# Recognition of a DUF3006 domain-containing protein by a designed nanobody

The starting design was a nanobody (VHH) set against the strands and adjoining loops of its target, a DUF3006 domain-containing protein.

Target sequence: METYRVLRIEEQLYGCEELPEGQPVLCDVLLENAAGERRVLPYPDAELTALDINEGDTIALTDHKLSKVK

Starting design: EVQLVESGGGVVQPGRSLRLSCAASGFPVRNYLVHWVRQAPGKGLEWIGNISRFDVINYNPSLKSLVTISRDDSTNTLYLQMNSLRAEDTAIYYCARSAPGSIDGDIAYWGKGTLVTVSS

Predicted structure:
């Protein structure tokens, strides 16, 4: 299990492209670990909302799933 | 229309360096996750790395010391710098963008690829 700080959450931009039917609206989540290494994780907006994950939160990432630590 | 066009491939001698370009149109590269991927003859696809929104760059750990990814937002172009090329680096090199709404990062848009042949 590795923990990250959430630096940015922004909805993905599709421009004029159609979102495929049944596909969730995704956000790009900018994460930073304790070593200062950054990564961007695409994640469903609805799941972030359900978990109440916001910028500034600390989260854990396990098997491509986020969970809120604080 | 989303398009990706790779260039800069060719025949190079071992030990040489080469910079590949990926010219994108139909979307601003700075807002998307775009990958470099290669496929050696008779082999599967090998992910090289990507560059994303927020200027985050990730590399395949096996290749990290050999490649550098960069992006020029003013020309909407990605670059792949490869150093100390070896025969096993012979491959078709692609740039690729993920599908909208894909959690797993499924690639929906591929360039045609540019062939790099490392041979004496």
């Amino acid at each position: 299990m590795e923990t990250y700080r959430v630096l940015r959450i922004e909805e993905q931009l599709y421009g004029c492209e159609e979102l495929p039917e049944g596909q969730p609206v995704l956000c790009d989540v900018l994460l930073e670990n304790a070593a200062g290494e950054r990564r961007v994780l695409p994640y469903p907006d609805a799941e972030l909302t359900a978990l109440d994950i916001n910028e500034g939160d600390t989260i854990a990432l396990t098997d491509h799933k986020l969970s809120k630590v604080k | 229309e989303v398009q990706l066009v790779e260039s800069g491939g060719g025949v190079v001698q071992p030990g040489r360096s080469l910079r590949l370009s990926c010219a994108a149109s139909g979307f601003p590269v700075r807002n998307y996750l775009v990958h470099w991927v290669r496929q050696a003859p008779g082999k599967g696809l090998e992910w090289i790395g990507n560059i994303s929104r927020f200027d985050v760059i990730n590399y395949n750990p096996s290749l990290k010391s050999l490649v550098t990814i960069s992006r020029d937002d003013s020309t909407n172009t990605l670059y792949l710098q490869m150093n100390s090329l070896r025969a096993e680096d012979t491959a078709i090199y692609y740039c690729a963008r993920s599908a909208p709404g894909s959690i797993d990062g499924d690639i929906a848009y591929w360039g045609k690829g540019t062939l790099v042949t490392v041979s004496s």

All structures and binding effects described here were computed, not measured. Numbering runs sequentially along each chain rather than by an antibody scheme.

The binder's second complementarity-determining loop, CDR2, lay on the target's strands, where Arg8, Glu10 and Asp28 bordered the nonpolar Leu30 and Val40. CDR1 met target Leu13, while CDR3 reached from target Tyr14 and Glu17 to Leu26 and Pro44. Each step changed binder residues in the current lead, the best design up to that point.

## Step 1: Position 32

The change p.Tyr32Glu replaced a ring that rested on target Leu13 and hydrogen-bonded to its backbone. In summary, the prediction was a neutral change, and it was not kept. Glutamate only grazed Leu13, suggesting that the tyrosine's contacts contributed little here.

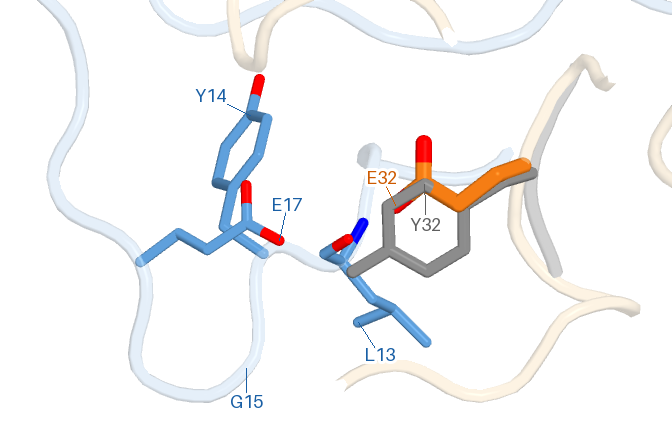
The p.Tyr32Glu site, with the old side chain in gray, the new one in orange, and target Leu13, Tyr14, Gly15 and Glu17 in blue. The close-ups each come from a single predicted structure, whose polar contacts are dashed; a bond that most other predictions lack is treated as absent in the text.

## Step 2: Position 54

The change p.Phe54Val shortened a side chain lying across target Arg8, Glu10, Leu30 and Val40. The variant's predicted interaction lost strength against the current lead. No reliable pose emerged, but valine was probably too small to cover this patch.

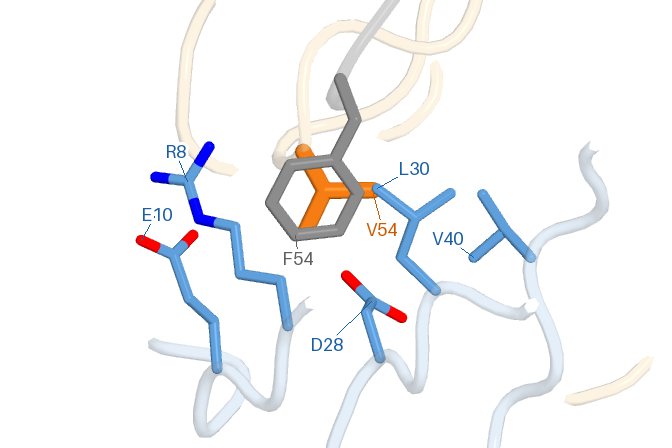
The p.Phe54Val change beside target Arg8, Glu10, Leu30 and Val40.

## Step 3: Position 56

The change p.Val56Tyr enlarged a residue nestled against target Arg38, Arg39 and Val40. It was expected to weaken the complex. The variant could not be placed with confidence; a long aromatic side chain may have lacked room so close to the strand.

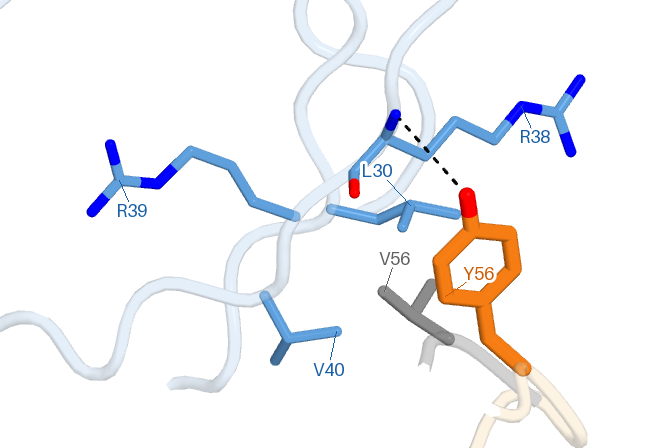
The p.Val56Tyr change beside target Arg38, Arg39 and Val40.

## Step 4: CDR1 and CDR2

This step combined p.Tyr32Asp, p.Ser52Tyr, p.Phe54Thr and p.Asn58Tyr. On the target, the tyrosine had contacted Leu13, the serine Val40 and the phenylalanine the Leu30 patch, while the asparagine skimmed Arg38 and Arg39. When introduced together, the changes impaired predicted binding. The pose was uncertain, and loss of the phenyl ring was a plausible, though not isolated, cause.

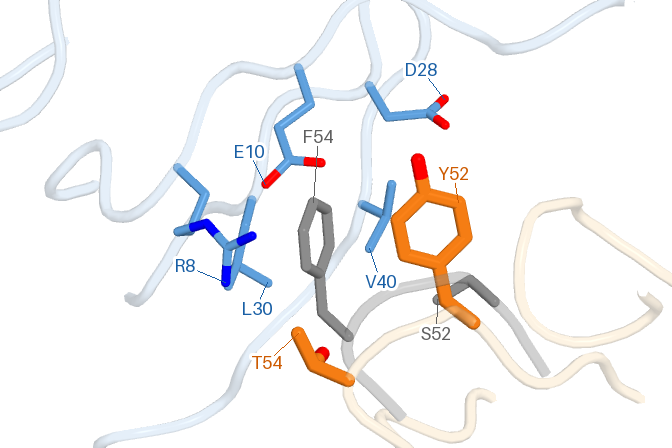
The p.Phe54Thr and p.Ser52Tyr changes, laid onto the earlier design's pose, near target Arg8, Leu30 and Val40.

## Step 5: Position 53

The change p.Arg53Trp removed a side chain that formed salt bridges with target Glu10 and Asp28 and hydrogen-bonded to the Glu11 backbone. The computed verdict was a setback. No dependable pose was found, probably because a neutral indole could not replace a positive charge between carboxylates.

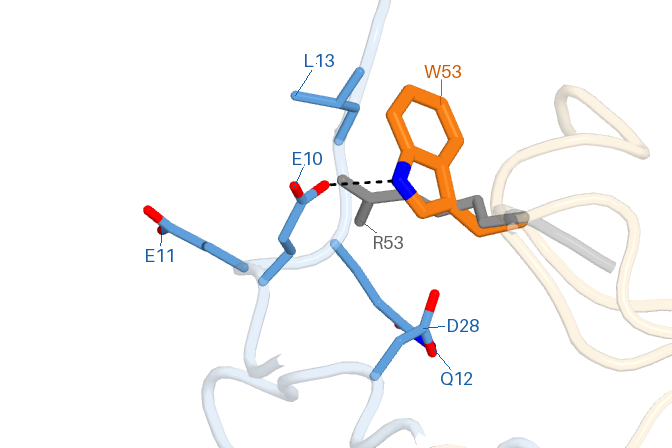
The p.Arg53Trp change beside target Glu10, Glu11 and Asp28.

## Step 6: Position 109

The change p.Tyr109Asp replaced a ring that only brushed target Glu17. The modelled interaction kept the strength of the current lead, which stayed in place. Aspartate made no lasting target contact, and apparently there had been little to lose.

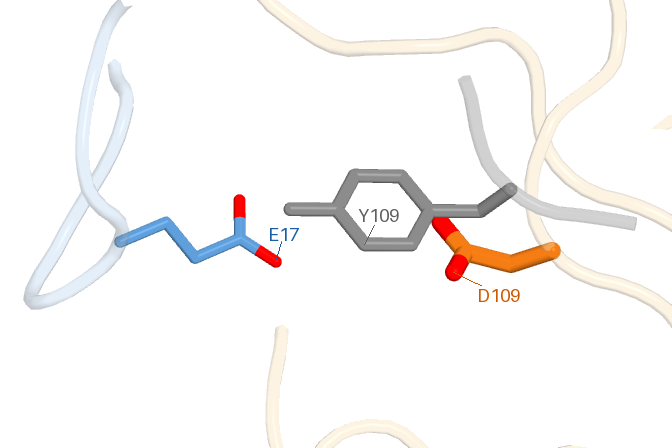
The p.Tyr109Asp change near target Glu17.

## Step 7: Position 54

The change p.Phe54Asp put a carboxylate where the ring had covered target Arg8, Glu10, Leu30 and Val40. A weaker complex was predicted. The variant had no well-defined pose; aspartate presumably gave up nonpolar packing while bringing negative charge near target Glu10 and Asp28.

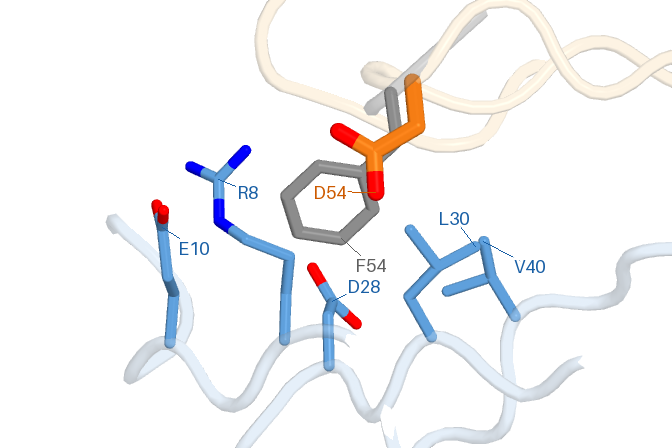
The p.Phe54Asp change, laid onto the earlier design's pose, near target Glu10, Asp28, Leu30 and Val40.

## Step 8: All three loops

The changes were p.Asn31Ile, p.Arg53Asn, p.Val56Lys and p.Pro100Tyr. The old residues had met, respectively, target Leu13, the Glu10 and Asp28 pair, the Arg38 to Val40 strand, and Tyr14 with Glu17. Introduced into the binder, the set impaired modelled binding. Its contacts could not be assigned reliably. Losing the arginine's salt bridges may have contributed, as in step 5.

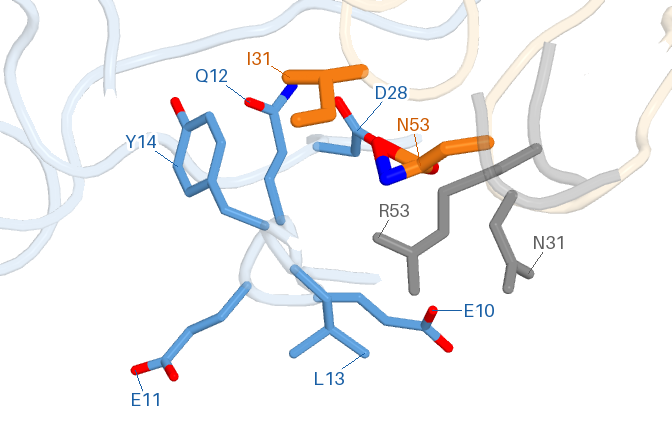
The p.Arg53Asn and p.Asn31Ile changes beside target Glu10, Leu13 and Asp28.

## Step 9: CDR2 and CDR3

This step joined p.Ser52Arg, p.Phe54Met, p.Arg97His and p.Gly101Asp. The serine and phenylalanine had shared target Val40, the arginine had paired with target Glu17, and the glycine backbone had hydrogen-bonded to target Tyr14. In sum, the prediction was a setback. With no trustworthy pose and both loops altered, the cause could not be singled out.

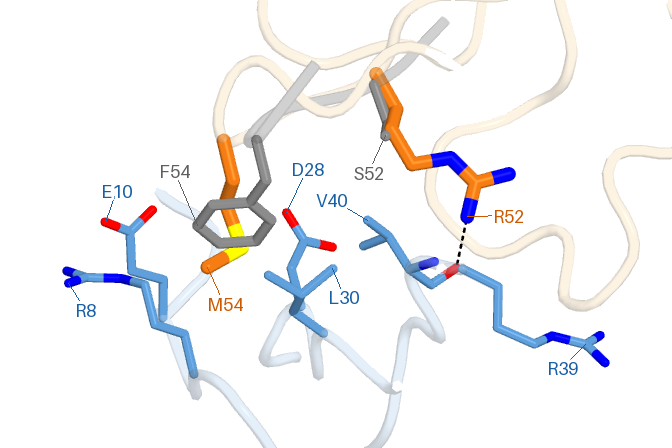
The p.Phe54Met and p.Ser52Arg changes beside target Arg8, Leu30, Arg39 and Val40.

## Step 10: CDR2 and CDR3

Here p.Val56Tyr accompanied p.Gly101Tyr, p.Ser102Phe and p.Tyr109His. On the target, the valine had lain along Arg38 to Val40 and the glycine had bonded to Tyr14; the serine had grazed Leu26 and Pro42, and the tyrosine Glu17. The computed interaction lost strength against the current lead. The pose was unresolved, and p.Val56Tyr, already unfavorable alone, may have been sufficient cause.

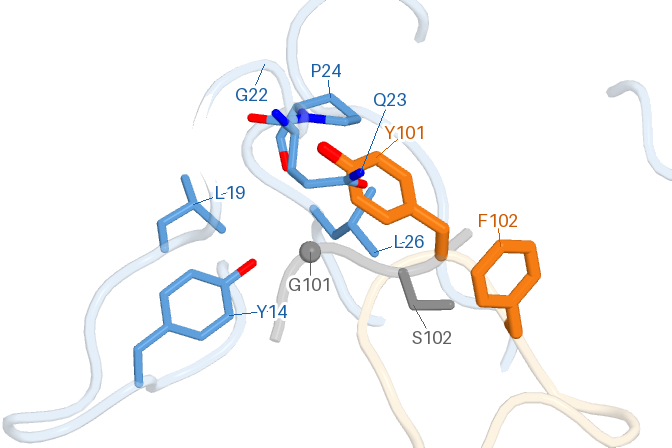
The p.Gly101Tyr and p.Ser102Phe changes, laid onto the earlier design's pose, near target Tyr14, Pro24 and Leu26.

## Step 11: Position 52

The change p.Ser52Ala removed a hydroxyl from a residue touching target Val40. It was expected to strengthen the complex, and the variant became the current lead. Alanine still sat against Val40, where a methyl group probably suited the nonpolar surface better. The contacts alone did not explain the gain: binder Asn31 loosened from target Leu13, binder Arg53 lost its bridge to target Glu10, and binder Phe54 left target Val40.

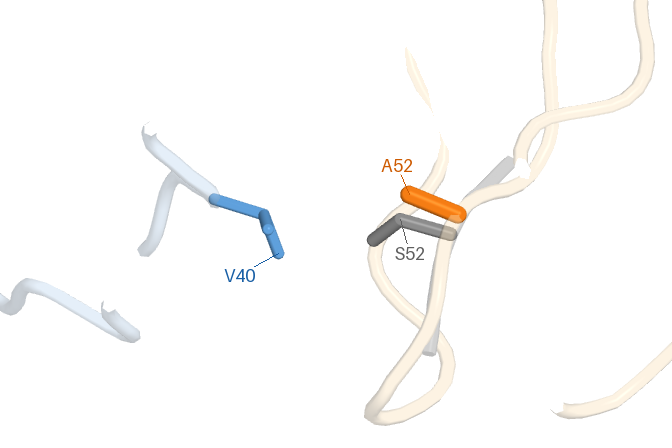
The p.Ser52Ala change beside target Val40.

## Step 12: CDR1 and CDR3

The changes were p.Pro28Thr, p.Asn31Asp, p.Ile103Leu and p.Asp106Glu. The asparagine had skimmed target Leu13 and the isoleucine had rested on target Leu26 and Pro44; the others lacked stable contacts. When introduced together, they improved predicted binding, and all were carried forward.

Binder Asp31 settled on target Leu13 and binder Leu103 on target Leu26 and Pro42, while positions 28 and 106 stayed unengaged. Binder Arg53 and Phe54 recovered the contacts lost in step 11, and binder Pro100 reached target Gln12, although the Gly101 backbone released target Tyr14. Better overall seating may have helped, but no single change could be credited.

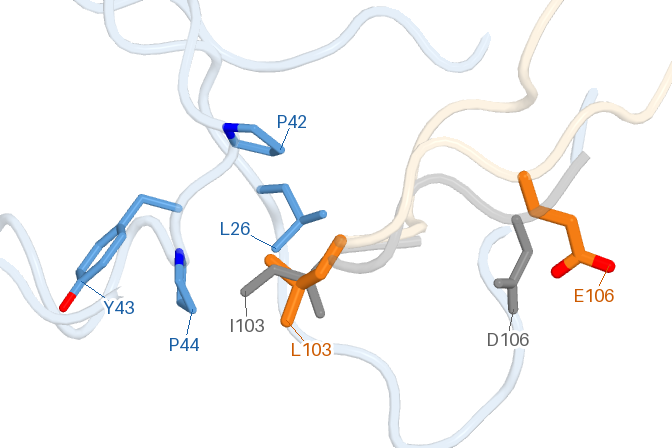
The p.Ile103Leu and p.Asp106Glu changes, shown with target Leu26, Pro42 and Pro44.

## Step 13: CDR1 and CDR3

This step combined p.Arg30Ser, p.Asp31Lys, p.Tyr32Leu and p.Ala99Glu. Only the aspartate and tyrosine had made steady contacts, both with target Leu13. The predicted result was a setback.

Binder Lys31 stayed on target Leu13, but Leu32, lacking a hydroxyl for the backbone bond, moved to target Tyr14. Binder Glu99 touched target Pro20, while binder Phe54 and Pro100 lost some packing. Added negative charge near the target's acidic loop was one possible cause.

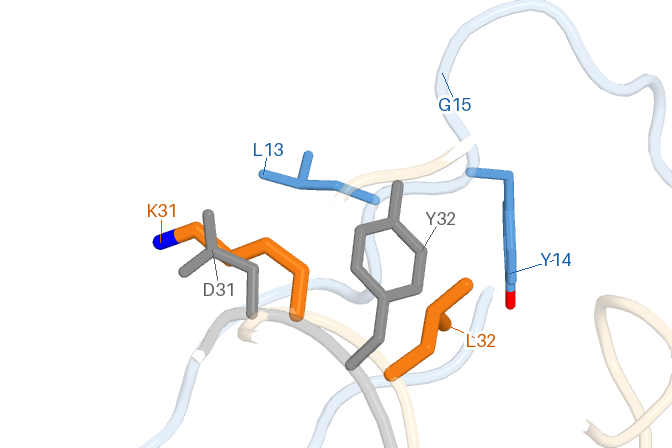
The p.Tyr32Leu and p.Asp31Lys changes beside target Leu13, Tyr14 and Gly15.

## Step 14: Position 99

The change p.Ala99Arg added positive charge at a position with no persistent target contact. The variant's predicted interaction gained strength, and it became the current lead.

The arginine found no steady partner either. Instead, binder Arg97 and Tyr109 transferred their salt bridge and hydrogen bond from target Glu17 to Glu18, which binder Pro100 also reached. The benefit was probably indirect, through attraction to the acidic loop or a shift in CDR3 shape.

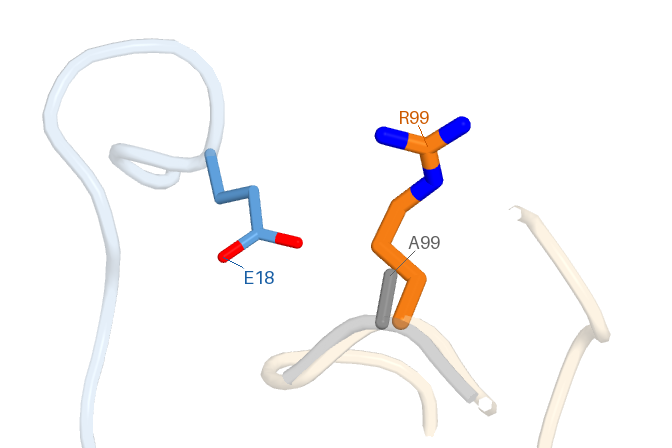
The p.Ala99Arg change, shown with target Glu18.

## Step 15: Position 103

The change p.Leu103Met lengthened a side chain resting on target Leu26 and Pro42. It was expected to leave the complex about as strong, and leucine was retained. Methionine additionally reached target Tyr43 and Pro44, but the cost of ordering a flexible chain may have offset the wider contact.

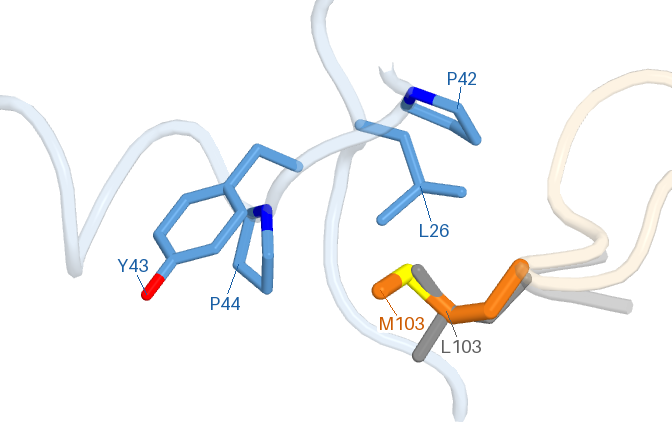
The p.Leu103Met change beside target Leu26, Pro42, Tyr43 and Pro44.

## Step 16: CDR1 and CDR3

The changes were p.Asp31Thr, p.Arg97Tyr, p.Ser102Thr and p.Tyr109Arg. On the target, the aspartate had touched Leu13, the serine had brushed Leu26, and the arginine and tyrosine had held Glu18. In this binder, the combination impaired predicted binding.

The threonines behaved much like their predecessors. Binder Tyr97 hydrogen-bonded to target Glu17, which also drew salt bridges from binder Arg99 and Arg109. These perhaps failed to repay the lost hold on target Glu18 and the reduced packing of binder Phe54 and Pro100.

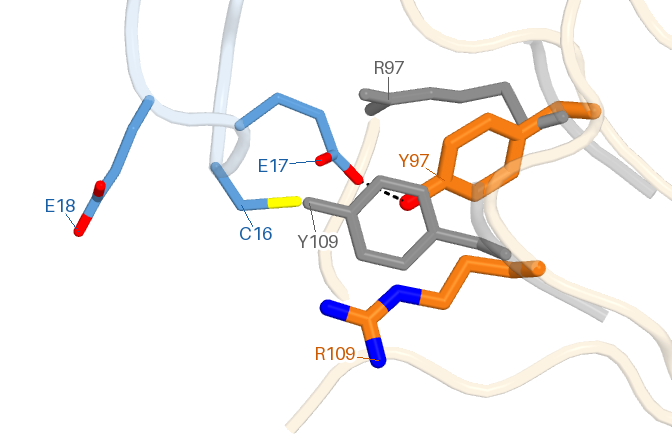
The p.Arg97Tyr and p.Tyr109Arg changes beside target Cys16, Glu17 and Glu18.

## Step 17: CDR1 and CDR2

This step joined p.Val29Leu, p.Asp31Lys, p.Tyr32Phe and p.Ala52Gln. The valine had lacked steady target contact, the aspartate and tyrosine had engaged target Leu13, and the alanine target Val40. In summary, the prediction was a large setback.

The new residues kept those partners, but binder Phe32 could not make the hydrogen bond, and CDR3 lost contacts with target Glu18. Glutamine may have crowded position 52 and shifted the binder, although its effect was not isolated.

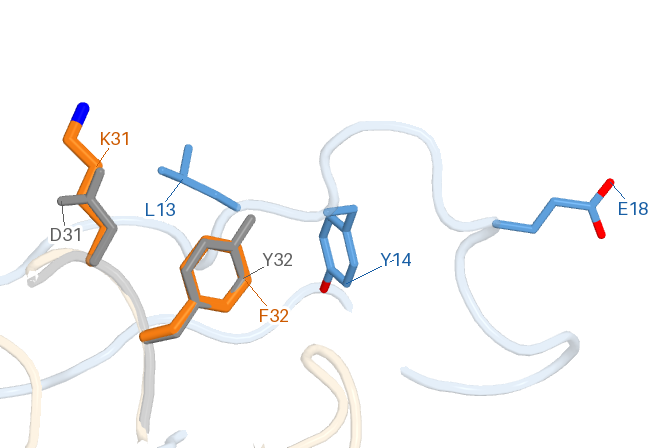
The p.Tyr32Phe and p.Asp31Lys changes, shown with target Leu13, Tyr14 and Glu18.

## Step 18: CDR2 and CDR3

The changes were p.Arg53Lys, p.Phe54Trp, p.Gly101Tyr and p.Leu103Ile. The old residues had engaged, respectively, target Asp28 and the Glu11 backbone, the Leu30 patch, Gln12, and Leu26 with Pro42. The modelled interaction lost a great deal of strength against the current lead.

Lysine bridged target Glu10 and Asp28 without the backbone bond, tryptophan covered the same patch, and isoleucine lay on target Pro42 and Pro44. Tyrosine spread widely over the target's loop, while binder Asp31 and Tyr32 lost their contacts with target Leu13, and binder Arg97 its bridge to target Glu18. The added bulk may have displaced better interactions than it created.

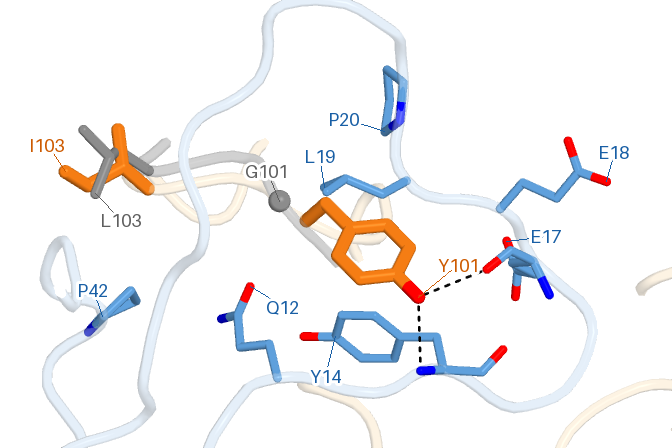
The p.Gly101Tyr and p.Leu103Ile changes beside target Gln12, Tyr14, Glu17, Glu18 and Pro42.

## The resulting design and the target's preferences

The best design came from step 14 and carried p.Pro28Thr, p.Asn31Asp, p.Ser52Ala, p.Ala99Arg, p.Ile103Leu and p.Asp106Glu. Its predicted binding was far better than the starting design's, with moderate confidence in the modelled interface.

Final design: EVQLVESGGGVVQPGRSLRLSCAASGFTVRDYLVHWVRQAPGKGLEWIGNIARFDVINYNPSLKSLVTISRDDSTNTLYLQMNSLRAEDTAIYYCARSRPGSLDGEIAYWGKGTLVTVSS

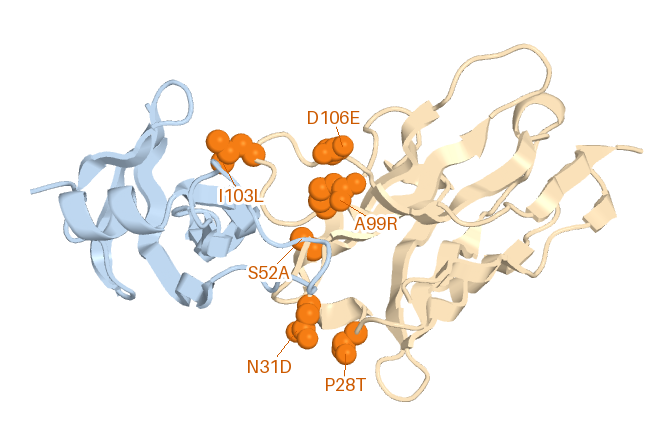
The final complex, with the target in pale blue, the binder in pale orange and side chains differing from the start as orange spheres.

Against the target's strands, the predictions favored a closely fitted CDR2: arginine at binder position 53 for target Asp28 and the Glu11 backbone, phenylalanine at 54 over the Leu30 patch, and small nonpolar residues, alanine at 52 and valine at 56, against target Val40.

Toward the acidic loop they favored positive charge in CDR3, with binder Arg97 paired to target Glu18 and binder Arg99 apparently helping indirectly. Binder Pro100 and Gly101 fitted along that loop, although they, like Arg97, were changed only in combinations. Position 103 accepted leucine or methionine, and the binder's tyrosines at 32 and 109 were replaceable in the starting design.

The predictions disfavored a small or acidic residue at binder position 54, loss of the charge at 53, and a large ring at 56. Less directly, they argued against bulk at 52 and 101, even where it created new contacts.